# Recognizing the strands and loop of replication factor A protein 3 with a nanobody

This site on replication factor A protein 3, a subunit of the eukaryotic single-stranded DNA-binding complex, posed a problem of mixed chemistry. Small nonpolar side chains lay among polar and charged ones, so a binder had to cover greasy surface while compensating the groups it removed from water. All structures and binding outcomes described here were computed, and none was measured.

Target sequence: MAEASSNPRVSAQYLDAYVGRNVILVGKVTQLRGDTAIIDSDGPVTAVLDRDAHLNNGSGAQVIGKVNPDLSIKVLTSRDLGPDVDFKLASAVVEATQNFKPLFVYEGN

Starting nanobody: QLQLVESGGGLVQAGGSMRLSCAASRNIEDDSVGWHRQAPGKQRELVAKIIWEYTYSADSVKGRFTISRDNTKNTVYLQMNSLKVEDTAVYYCAAFVFKDDEFYWGQGTQVTVSS

Co-folded model of the target and the binder:
Amino acid sequence: MAEASSNPRVSAQYLDAYVGRNVILVGKVTQLRGDTAIIDSDGPVTAVLDRDAHLNNGSGAQVIGKVNPDLSIKVLTSRDLGPDVDFKLASAVVEATQNFKPLFVYEGN
Amino acid sequence: QLQLVESGGGLVQAGGSMRLSCAASRNIEDDSVGWHRQAPGKQRELVAKIIWEYTYSADSVKGRFTISRDNTKNTVYLQMNSLKVEDTAVYYCAAFVFKDDEFYWGQGTQVTVSS
């Protein structure tokens, strides 16, 4: 039986650990040119959008997609979150999840 | 459709500097262009990339390597300073062309850092 998996929540600094895997990233769209966006998620992240994407420059976005070798995200699904996203909270959730797992989840002790 | 040609590799002593060049066959100012490296027995890893005004460098090279671009020459550069033996690898230029939804890779250039 295949084990169900969830997509990890990440920000810019964690992408290098997830090459080839699907991730969830939340951030602010700071540039949008053609099918390419820069999303600020504690650092600039390149998102390669599909034709179904409906993101707005200056608004929050959630993207789910696969991390490419250049640490861009090939977006599978995106969602405009509008102008009133609490990015500090989003960042704190990522940090707590990422830092907590290495400290408490594994048996490296 | 897109051709990338690396140059500038070679042998260098530890602590030295070297500049790699990646010449593209057409304008790449709107593409994500970067340098990856592969050491013997290791997986290929991103070293640095540039898209528009944004740059990225891997933690292992941050502060030592700088990526830049000259759009009038369709060329991307990697300035490598304070080189270490562990920087020895084949360095590949790569571009993501979003029109094609595809990465294009150069043939690679060997960089060997001797102690």
């Amino acid at each position: 039986m295949a084990e169900a998996s969830s997509n990890p929540r990440v920000s810019a600094q964690y992408l290098d650990a997830y090459v080839g895997r699907n991730v969830i990233l939340v951030g602010k769209v700071t540039q949008l040119r053609g099918d390419t966006a820069i999303i600020d998620s504690d650092g600039p992240v390149t998102a390669v959008l599909d034709r179904d994407a409906h993101l707005n420059n200056g608004s929050g976005a959630q993207v789910i997609g696969k991390v490419n070798p250049d640490l861009s995200i090939k977006v599978l699904t995106s969602r405009d979150l509008g102008p009133d996203v609490d990015f500090k909270l989003a960042s704190a959730v990522v940090e707590a999840t990422q830092n907590f797992k290495p400290l408490f989840v594994y048996e490296g002790n | 459709q897109l051709q990338l040609v690396e140059s500038g590799g070679g042998l260098v002593q530890a602590g030295g500097s070297m500049r790699l060049s990646c010449a593209a066959s057409r304008n790449i100012e709107d593409d994500s262009v970067g340098w990856h490296r592969q050491a013997p027995g290791k997986q290929r890893e991103l070293v640095a990339k540039i898209i528009w005004e944004y740059t990225y460098s891997a933690d292992s090279v941050k502060g030592r390597f700088t990526i830049s671009r000259d759009n009038t020459k369709n060329t991307v550069y990697l300035q490598m300073n304070s080189l270490k033996v562990e920087d020895t690898a084949v360095y590949y230029c790569a571009a993501f062309v979003f029109k094609d939804d595809e990465f294009y890779w150069g043939q690679g250039t060997q960089v060997t850092v001797s102690s």

Residues are numbered sequentially along each chain, not by an antibody scheme. In the starting model, the nanobody's CDR2 reached across target Gln31, Arg33 and Ile38, while CDR3 faced target Val48 and Lys74. The target's Pro69–Asp70 loop met both CDR and framework residues. Each round altered the baseline, meaning the best design up to that point.

## 1. Lys49Asn/Thr55Ile

For binding to the target, Lys49Asn/Thr55Ile was predicted to be beneficial. In CDR2, Lys49 had hydrogen-bonded to target Thr46 and the backbone of Asp70, whereas the shorter Asn49 only grazed Asp70. Position 55 made no lasting contact in either form. Nearby, binder Ile51 settled against target Thr46, and binder Tyr54 left target Gln31. Neither change could be credited separately, and both entered the baseline.

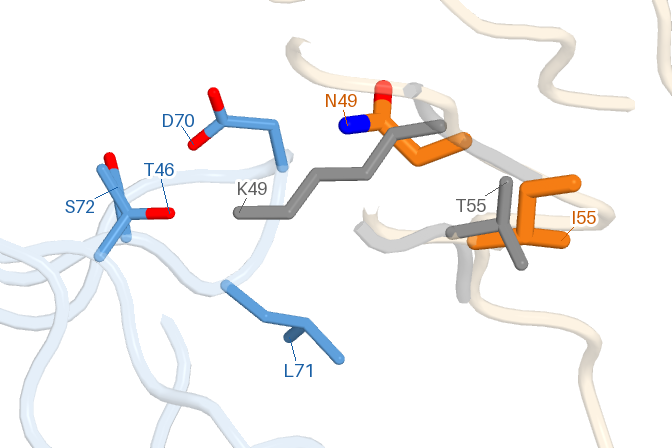
Lys49Asn/Thr55Ile near target Thr46 and Asp70, with old side chains gray, new ones orange and target residues blue. Each close-up shows one of several predicted models, with close polar atoms joined by dashes; the text follows the consensus of the predictions, so the two can differ.

## 2. Tyr54Val/Asp101Tyr

Owing to Tyr54Val/Asp101Tyr, the modelled complex weakened greatly. Tyr54 in CDR2 had covered target Ile38 and Pro44, and Asp101 in CDR3 had formed a salt bridge with target Lys74. The variant could not be placed reliably on the target. Valine's shorter reach, the missing negative charge, or both may have been responsible.

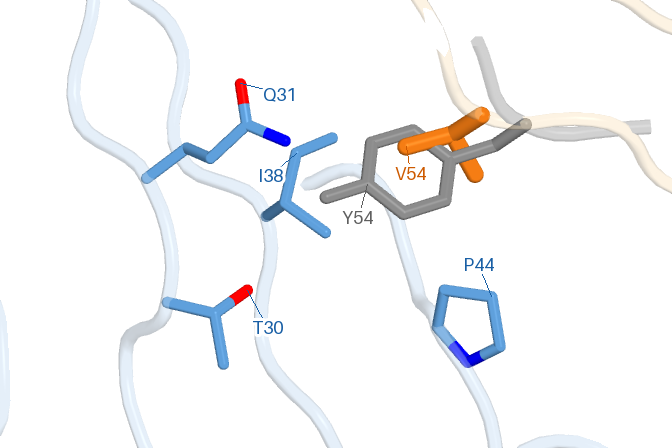
Tyr54Val with target Gln31, Ile38 and Pro44.

## 3. Asp101Asn/Phe103Asn

The computed outcome for Asp101Asn/Phe103Asn, relative to the baseline, was a large loss. Neutral Asn101 reduced the salt bridge with target Lys74 to a faint touch. Also in CDR3, Phe103 had lain across target Asn68, Pro69 and Asp70, but Asn103 scarcely reached Pro69. Binder Glu53 replaced Asp30 as the partner of target Arg33. The small amides probably supplied neither the charge nor the broad surface of their predecessors.

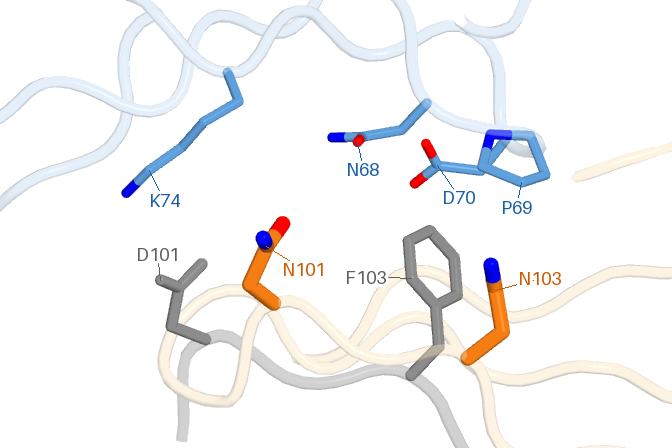
Asp101Asn/Phe103Asn with target Asn68, Pro69, Asp70 and Lys74.

## 4. Phe96Tyr/Val97Ile

When Phe96Tyr/Val97Ile was introduced into CDR3, predicted binding improved. Tyr96 kept the ring contact with target Val48 and extended to Asp70, plausibly because a hydroxyl suited the polar edge of that patch. Position 97 had no persistent contact before or after. Binder Glu53 gained a hydrogen bond to target Gln31 and took over the Arg33 salt bridge from binder Asp30. Both changes were carried forward.

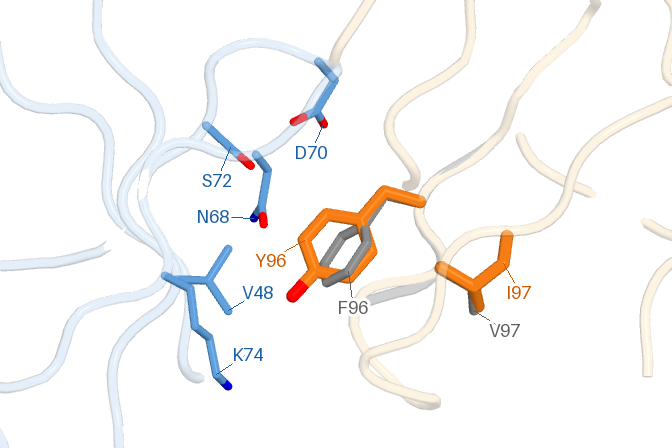
Phe96Tyr/Val97Ile with target Val48, Asp70 and Ser72.

## 5. Trp52Glu/Tyr56Ile

For predicted binding, Trp52Glu/Tyr56Ile was severely harmful. In CDR2, Trp52 had spread over target Gln31, Arg33, Thr36 and Ile38, while Tyr56 rested on target Leu71. No dependable arrangement emerged for the variant. Glutamate could in principle pair with arginine, but it offered little substitute for an indole's flat face, and the ring at 56 was removed too.

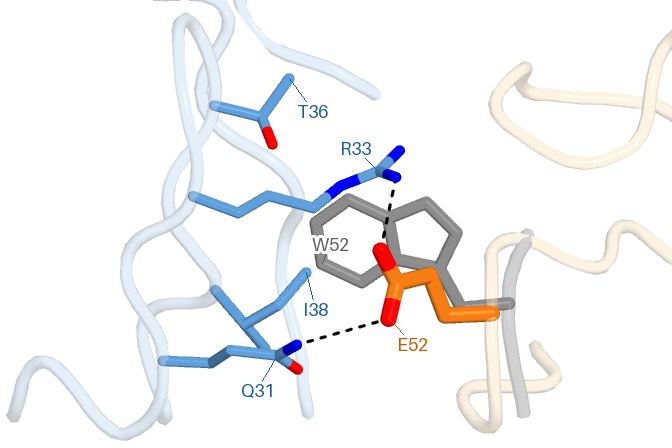
Trp52Glu with target Gln31, Arg33, Thr36 and Ile38.

## 6. Phe98Trp

With Phe98Trp, the computed complex became much weaker. Phe98 in CDR3 had nestled among target Thr36, Thr46 and Val48, whereas tryptophan lay against Asp35 instead. Binder Ile51 also lost target Thr46, and binder Glu53 lost its salt bridge. The indole was apparently too large for a patch of methyl groups that accommodated a phenyl ring.

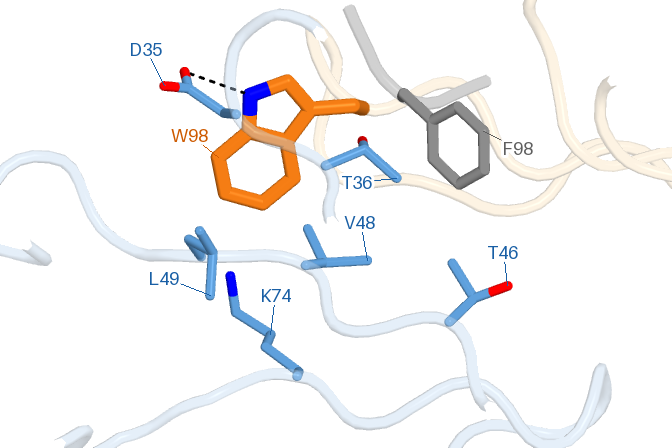
Phe98Trp with target Asp35, Thr36, Thr46 and Val48.

## 7. Tyr56Leu/Phe103Asp

Against the baseline, Tyr56Leu/Phe103Asp gave a heavy predicted loss. The rings covering target Leu71 and the Asn68–Asp70 stretch were both removed, and no credible binding geometry remained. A carboxylate at 103 might have been repelled by target Asp70, although its effect could not be separated from that of Leu56.

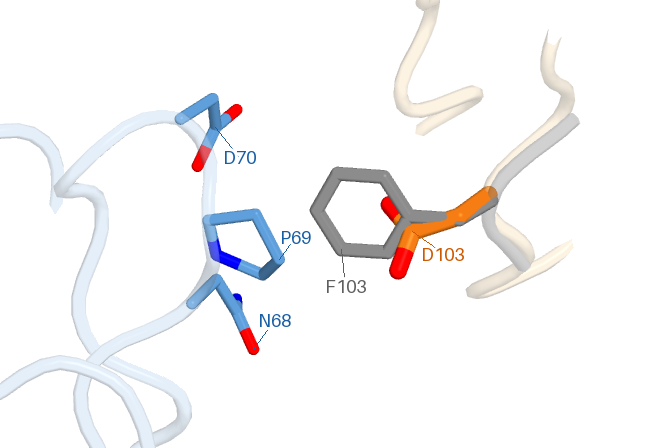
Phe103Asp with target Asn68, Pro69 and Asp70.

## 8. Asn49Lys

When Asn49Lys was introduced, expected binding stayed about the same. The restored lysine lay against target Asp70 and hydrogen-bonded to its backbone, where asparagine had hardly made contact. The cost of desolvating lysine may have offset that bond. The result also cautioned against attributing the first round's gain to Asn49 alone. The baseline kept asparagine.

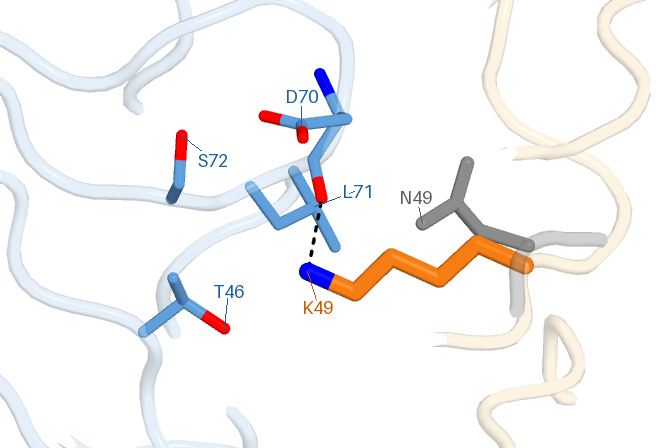
Asn49Lys with target Thr46, Asp70 and Leu71.

## 9. Ser32Gly

For modelled binding, Ser32Gly was highly damaging. Ser32 in CDR1 had hydrogen-bonded to target Asp70. With glycine, the nanobody docked differently, leaving residue 32 in glancing contact with target Leu89. The serine hydroxyl probably helped hold the binder in register, though glycine's backbone flexibility could also have contributed.

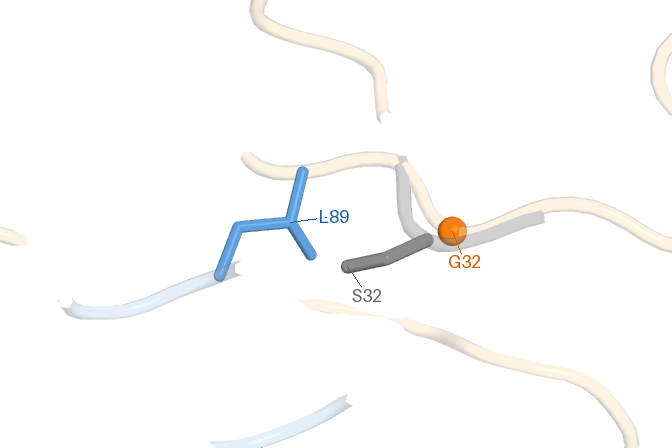
Ser32Gly near target Leu89, with the old binder superimposed on the new pose.

## 10. Tyr96Phe

Owing to Tyr96Phe, the predicted complex weakened. The ring still met target Val48, but the Asp70 contact disappeared with the hydroxyl. Because binder Ile97 stayed in place, this reversal isolated the tyrosine and supported its contribution to the gain in round 4.

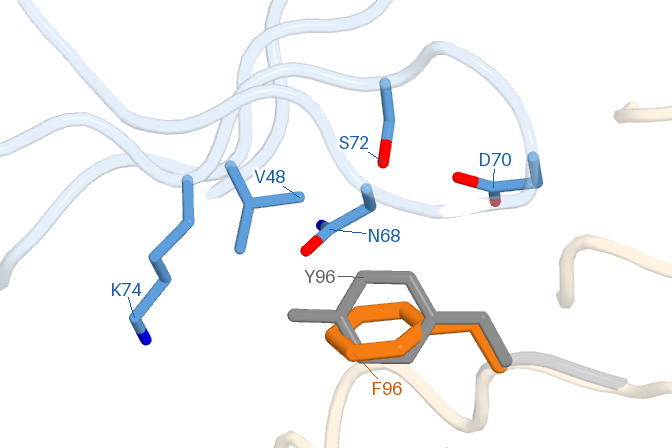
Tyr96Phe with target Val48, Asp70 and Ser72.

## 11. Ser32Thr/Tyr56Trp

The computed outcome for Ser32Thr/Tyr56Trp was a steep loss from the baseline. Thr32 touched target Asp70 without serine's hydrogen bond, while Trp56 stayed on target Leu71. Binder Asn49 gained a bond to the Asp70 backbone, but binder Glu53 lost its bond to target Gln31, and framework Trp105 left target Pro69. Extra bulk at either changed position may have disturbed the fit.

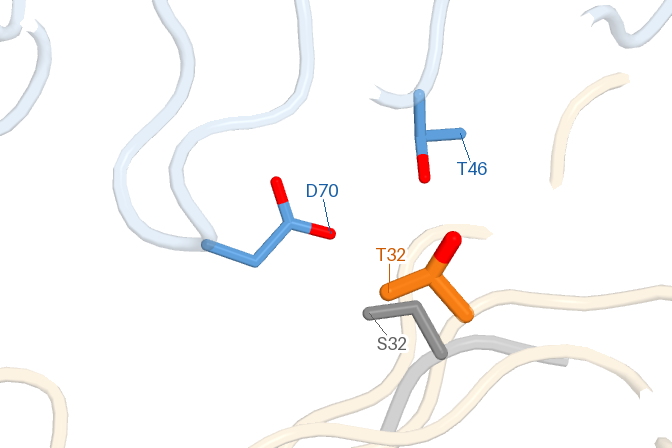
Ser32Thr with target Thr46 and Asp70.

## 12. Tyr96Leu/Asp101Thr

Once Tyr96Leu/Asp101Thr was introduced, predicted binding declined. Leu96 only skimmed target Val48, Asp70 and their neighbors, where tyrosine had made firm contact. Thr101 remained near target Lys74 but could not form a salt bridge. Looser packing and the lost charge pair were both plausible causes.

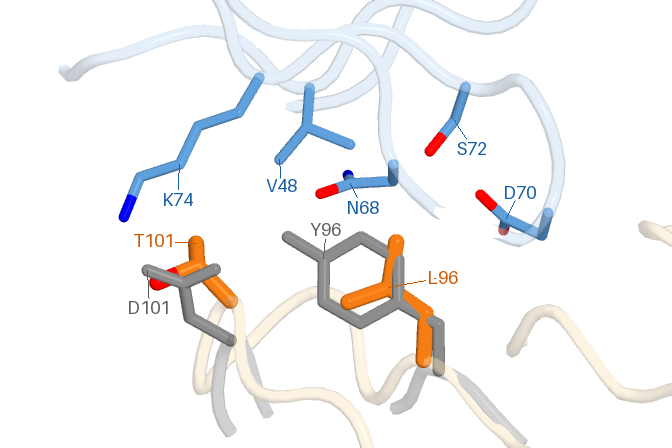
Tyr96Leu/Asp101Thr with target Val48, Asp70 and Lys74.

## 13. Asn49Leu/Ile51Leu

For binding, Asn49Leu/Ile51Leu was predicted to be very harmful. Asn49 had sat at the edge of target Asp70, and Ile51 against target Thr46. The variant's placement was too uncertain to assign contacts. Leu49 may have brought hydrocarbon too near the carboxylate, or position 51 may have needed a β-branched shape.

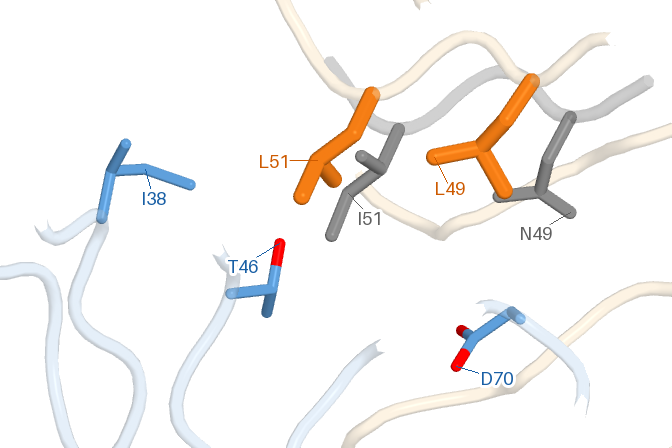
Asn49Leu/Ile51Leu with target Ile38, Thr46 and Asp70.

## 14. Trp52Arg/Phe103Leu

With Trp52Arg/Phe103Leu, the modelled complex weakened sharply, and no trustworthy orientation was found. Arginine put a positive charge where the indole had lain against target Arg33, inviting repulsion. Leucine kept position 103 nonpolar but lacked the flat ring that had covered target Pro69. Either could have undermined the interface.

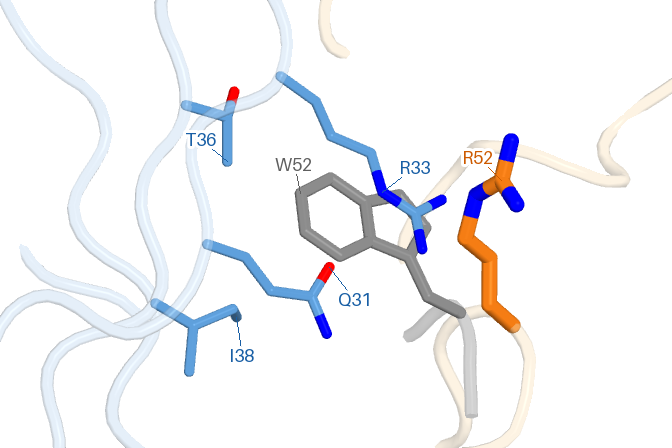
Trp52Arg, overlaid on the earlier design's pose, with target Gln31, Arg33, Thr36 and Ile38.

## 15. Ile51Val

The predicted outcome for Ile51Val, compared with the baseline, was a gain. Valine retained β-branching in CDR2 but, being one carbon smaller, only brushed target Thr46. That lighter contact did not itself explain the improvement, though the trimming may have let neighboring residues settle. Val51 joined the baseline.

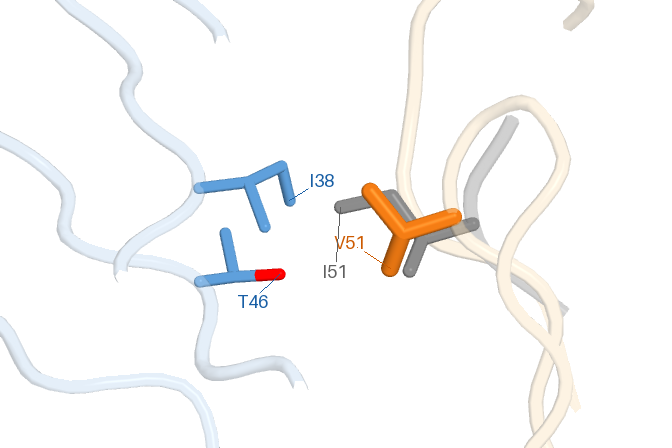
Ile51Val with target Ile38 and Thr46.

## 16. Tyr96His

When Tyr96His was introduced, computed binding was essentially unchanged. Histidine gave up the packing against target Val48 but hydrogen-bonded to Asp70 and Ser72. Polar contacts apparently compensated for the nonpolar one, suggesting that either polar ring could serve here. The baseline retained tyrosine.

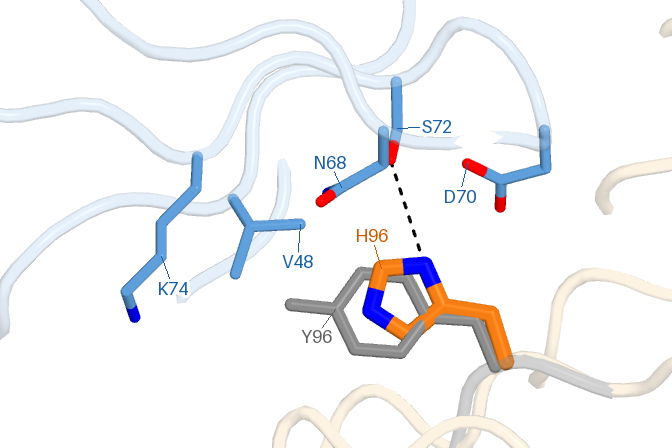
Tyr96His with target Val48, Asp70 and Ser72.

## 17. Glu102Pro

For expected binding, Glu102Pro was harmful. Neither residue engaged the target consistently, so the contacts offered no explanation. Proline restricts the backbone and lacks an amide hydrogen, which may have strained CDR3 between the binder's contact residues Asp101 and Phe103.

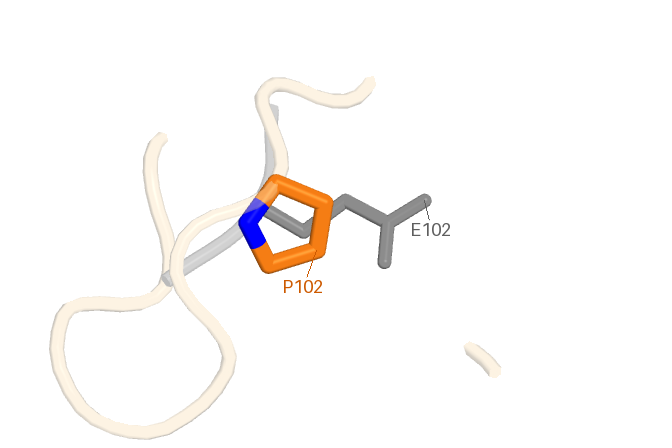
Glu102Pro, with no target residue near enough to be shown.

## 18. Phe98His/Phe103Asn

Owing to Phe98His/Phe103Asn, the predicted complex became far weaker. His98 hydrogen-bonded to target Asp35 and Thr36 and still met Val48, but no longer covered Thr46. Asn103 kept target Pro69 while losing Asn68 and Asp70. The new bonds seemingly could not repay the loss of both phenyl rings.

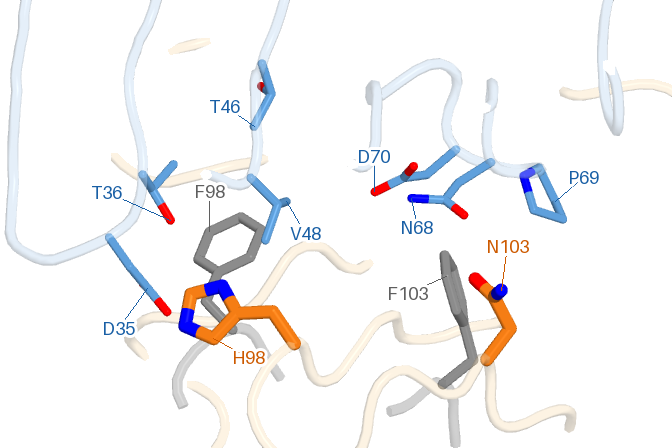
Phe98His/Phe103Asn with target Asp35, Thr36, Val48 and Pro69.

## 19. Asn49His/Phe98Asn

Relative to the baseline, Asn49His/Phe98Asn produced a large computed loss. His49 bonded to the backbone of target Asp70, and Asn98 to that of target Asp35. Asn98 kept contact with Val48 but left the target's Thr36 and Thr46, and binder Tyr96 and Glu53 lost their hold on target Asp70 and Gln31, respectively. Lost packing again appeared to outweigh added hydrogen bonds, although neither change was tested alone.

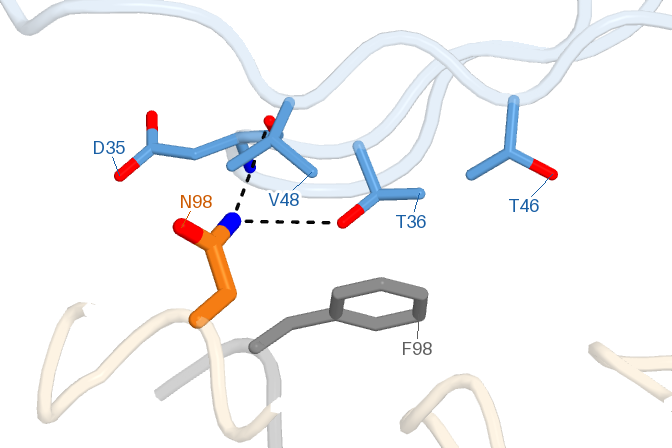
Phe98Asn with target Asp35, Thr36, Thr46 and Val48.

## The resulting design and the site's preferences

The best design was that of round 15, carrying Lys49Asn/Ile51Val/Thr55Ile/Phe96Tyr/Val97Ile. It was predicted to bind far better than the starting nanobody, and its interface was modelled with confidence.

Final sequence: QLQLVESGGGLVQAGGSMRLSCAASRNIEDDSVGWHRQAPGKQRELVANIVWEYIYSADSVKGRFTISRDNTKNTVYLQMNSLKVEDTAVYYCAAYIFKDDEFYWGQGTQVTVSS

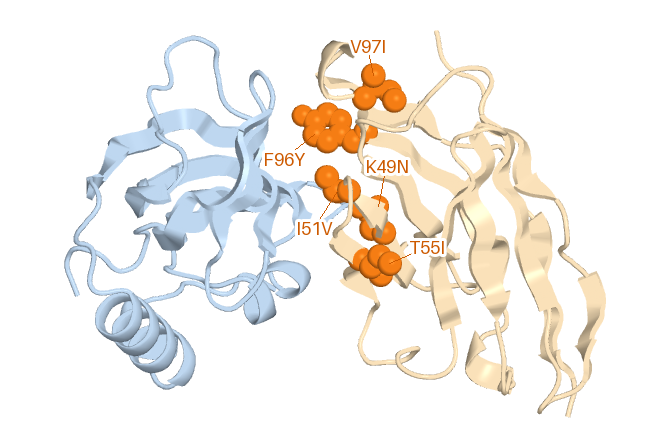
The whole final complex, with the target pale blue, the binder pale orange and side chains that differ from the start as orange spheres.

The predictions favored a broad aromatic surface. Binder Trp52 and Tyr54 covered the strands around target Ile38, Tyr56 met target Leu71, and Phe98 fitted the target's Thr36, Thr46 and Val48. Binder Phe103 lay against the target's Pro69–Asp70 loop, alongside framework His36, Leu46 and Trp105. Among these binder residues, only Phe98 was tested alone.

Polar partners completed the favored pattern: binder Ser32 for target Asp70, Glu53 for target Gln31 and Arg33, and Asp101 for target Lys74. The models preferred a polar ring, tyrosine or histidine, at binder position 96 and a compact valine at 51, and accepted asparagine or lysine at 49. They disfavored glycine at 32, tryptophan at 98, proline at 102, and combinations that exchanged the contacting rings for aliphatic, small polar or charged side chains.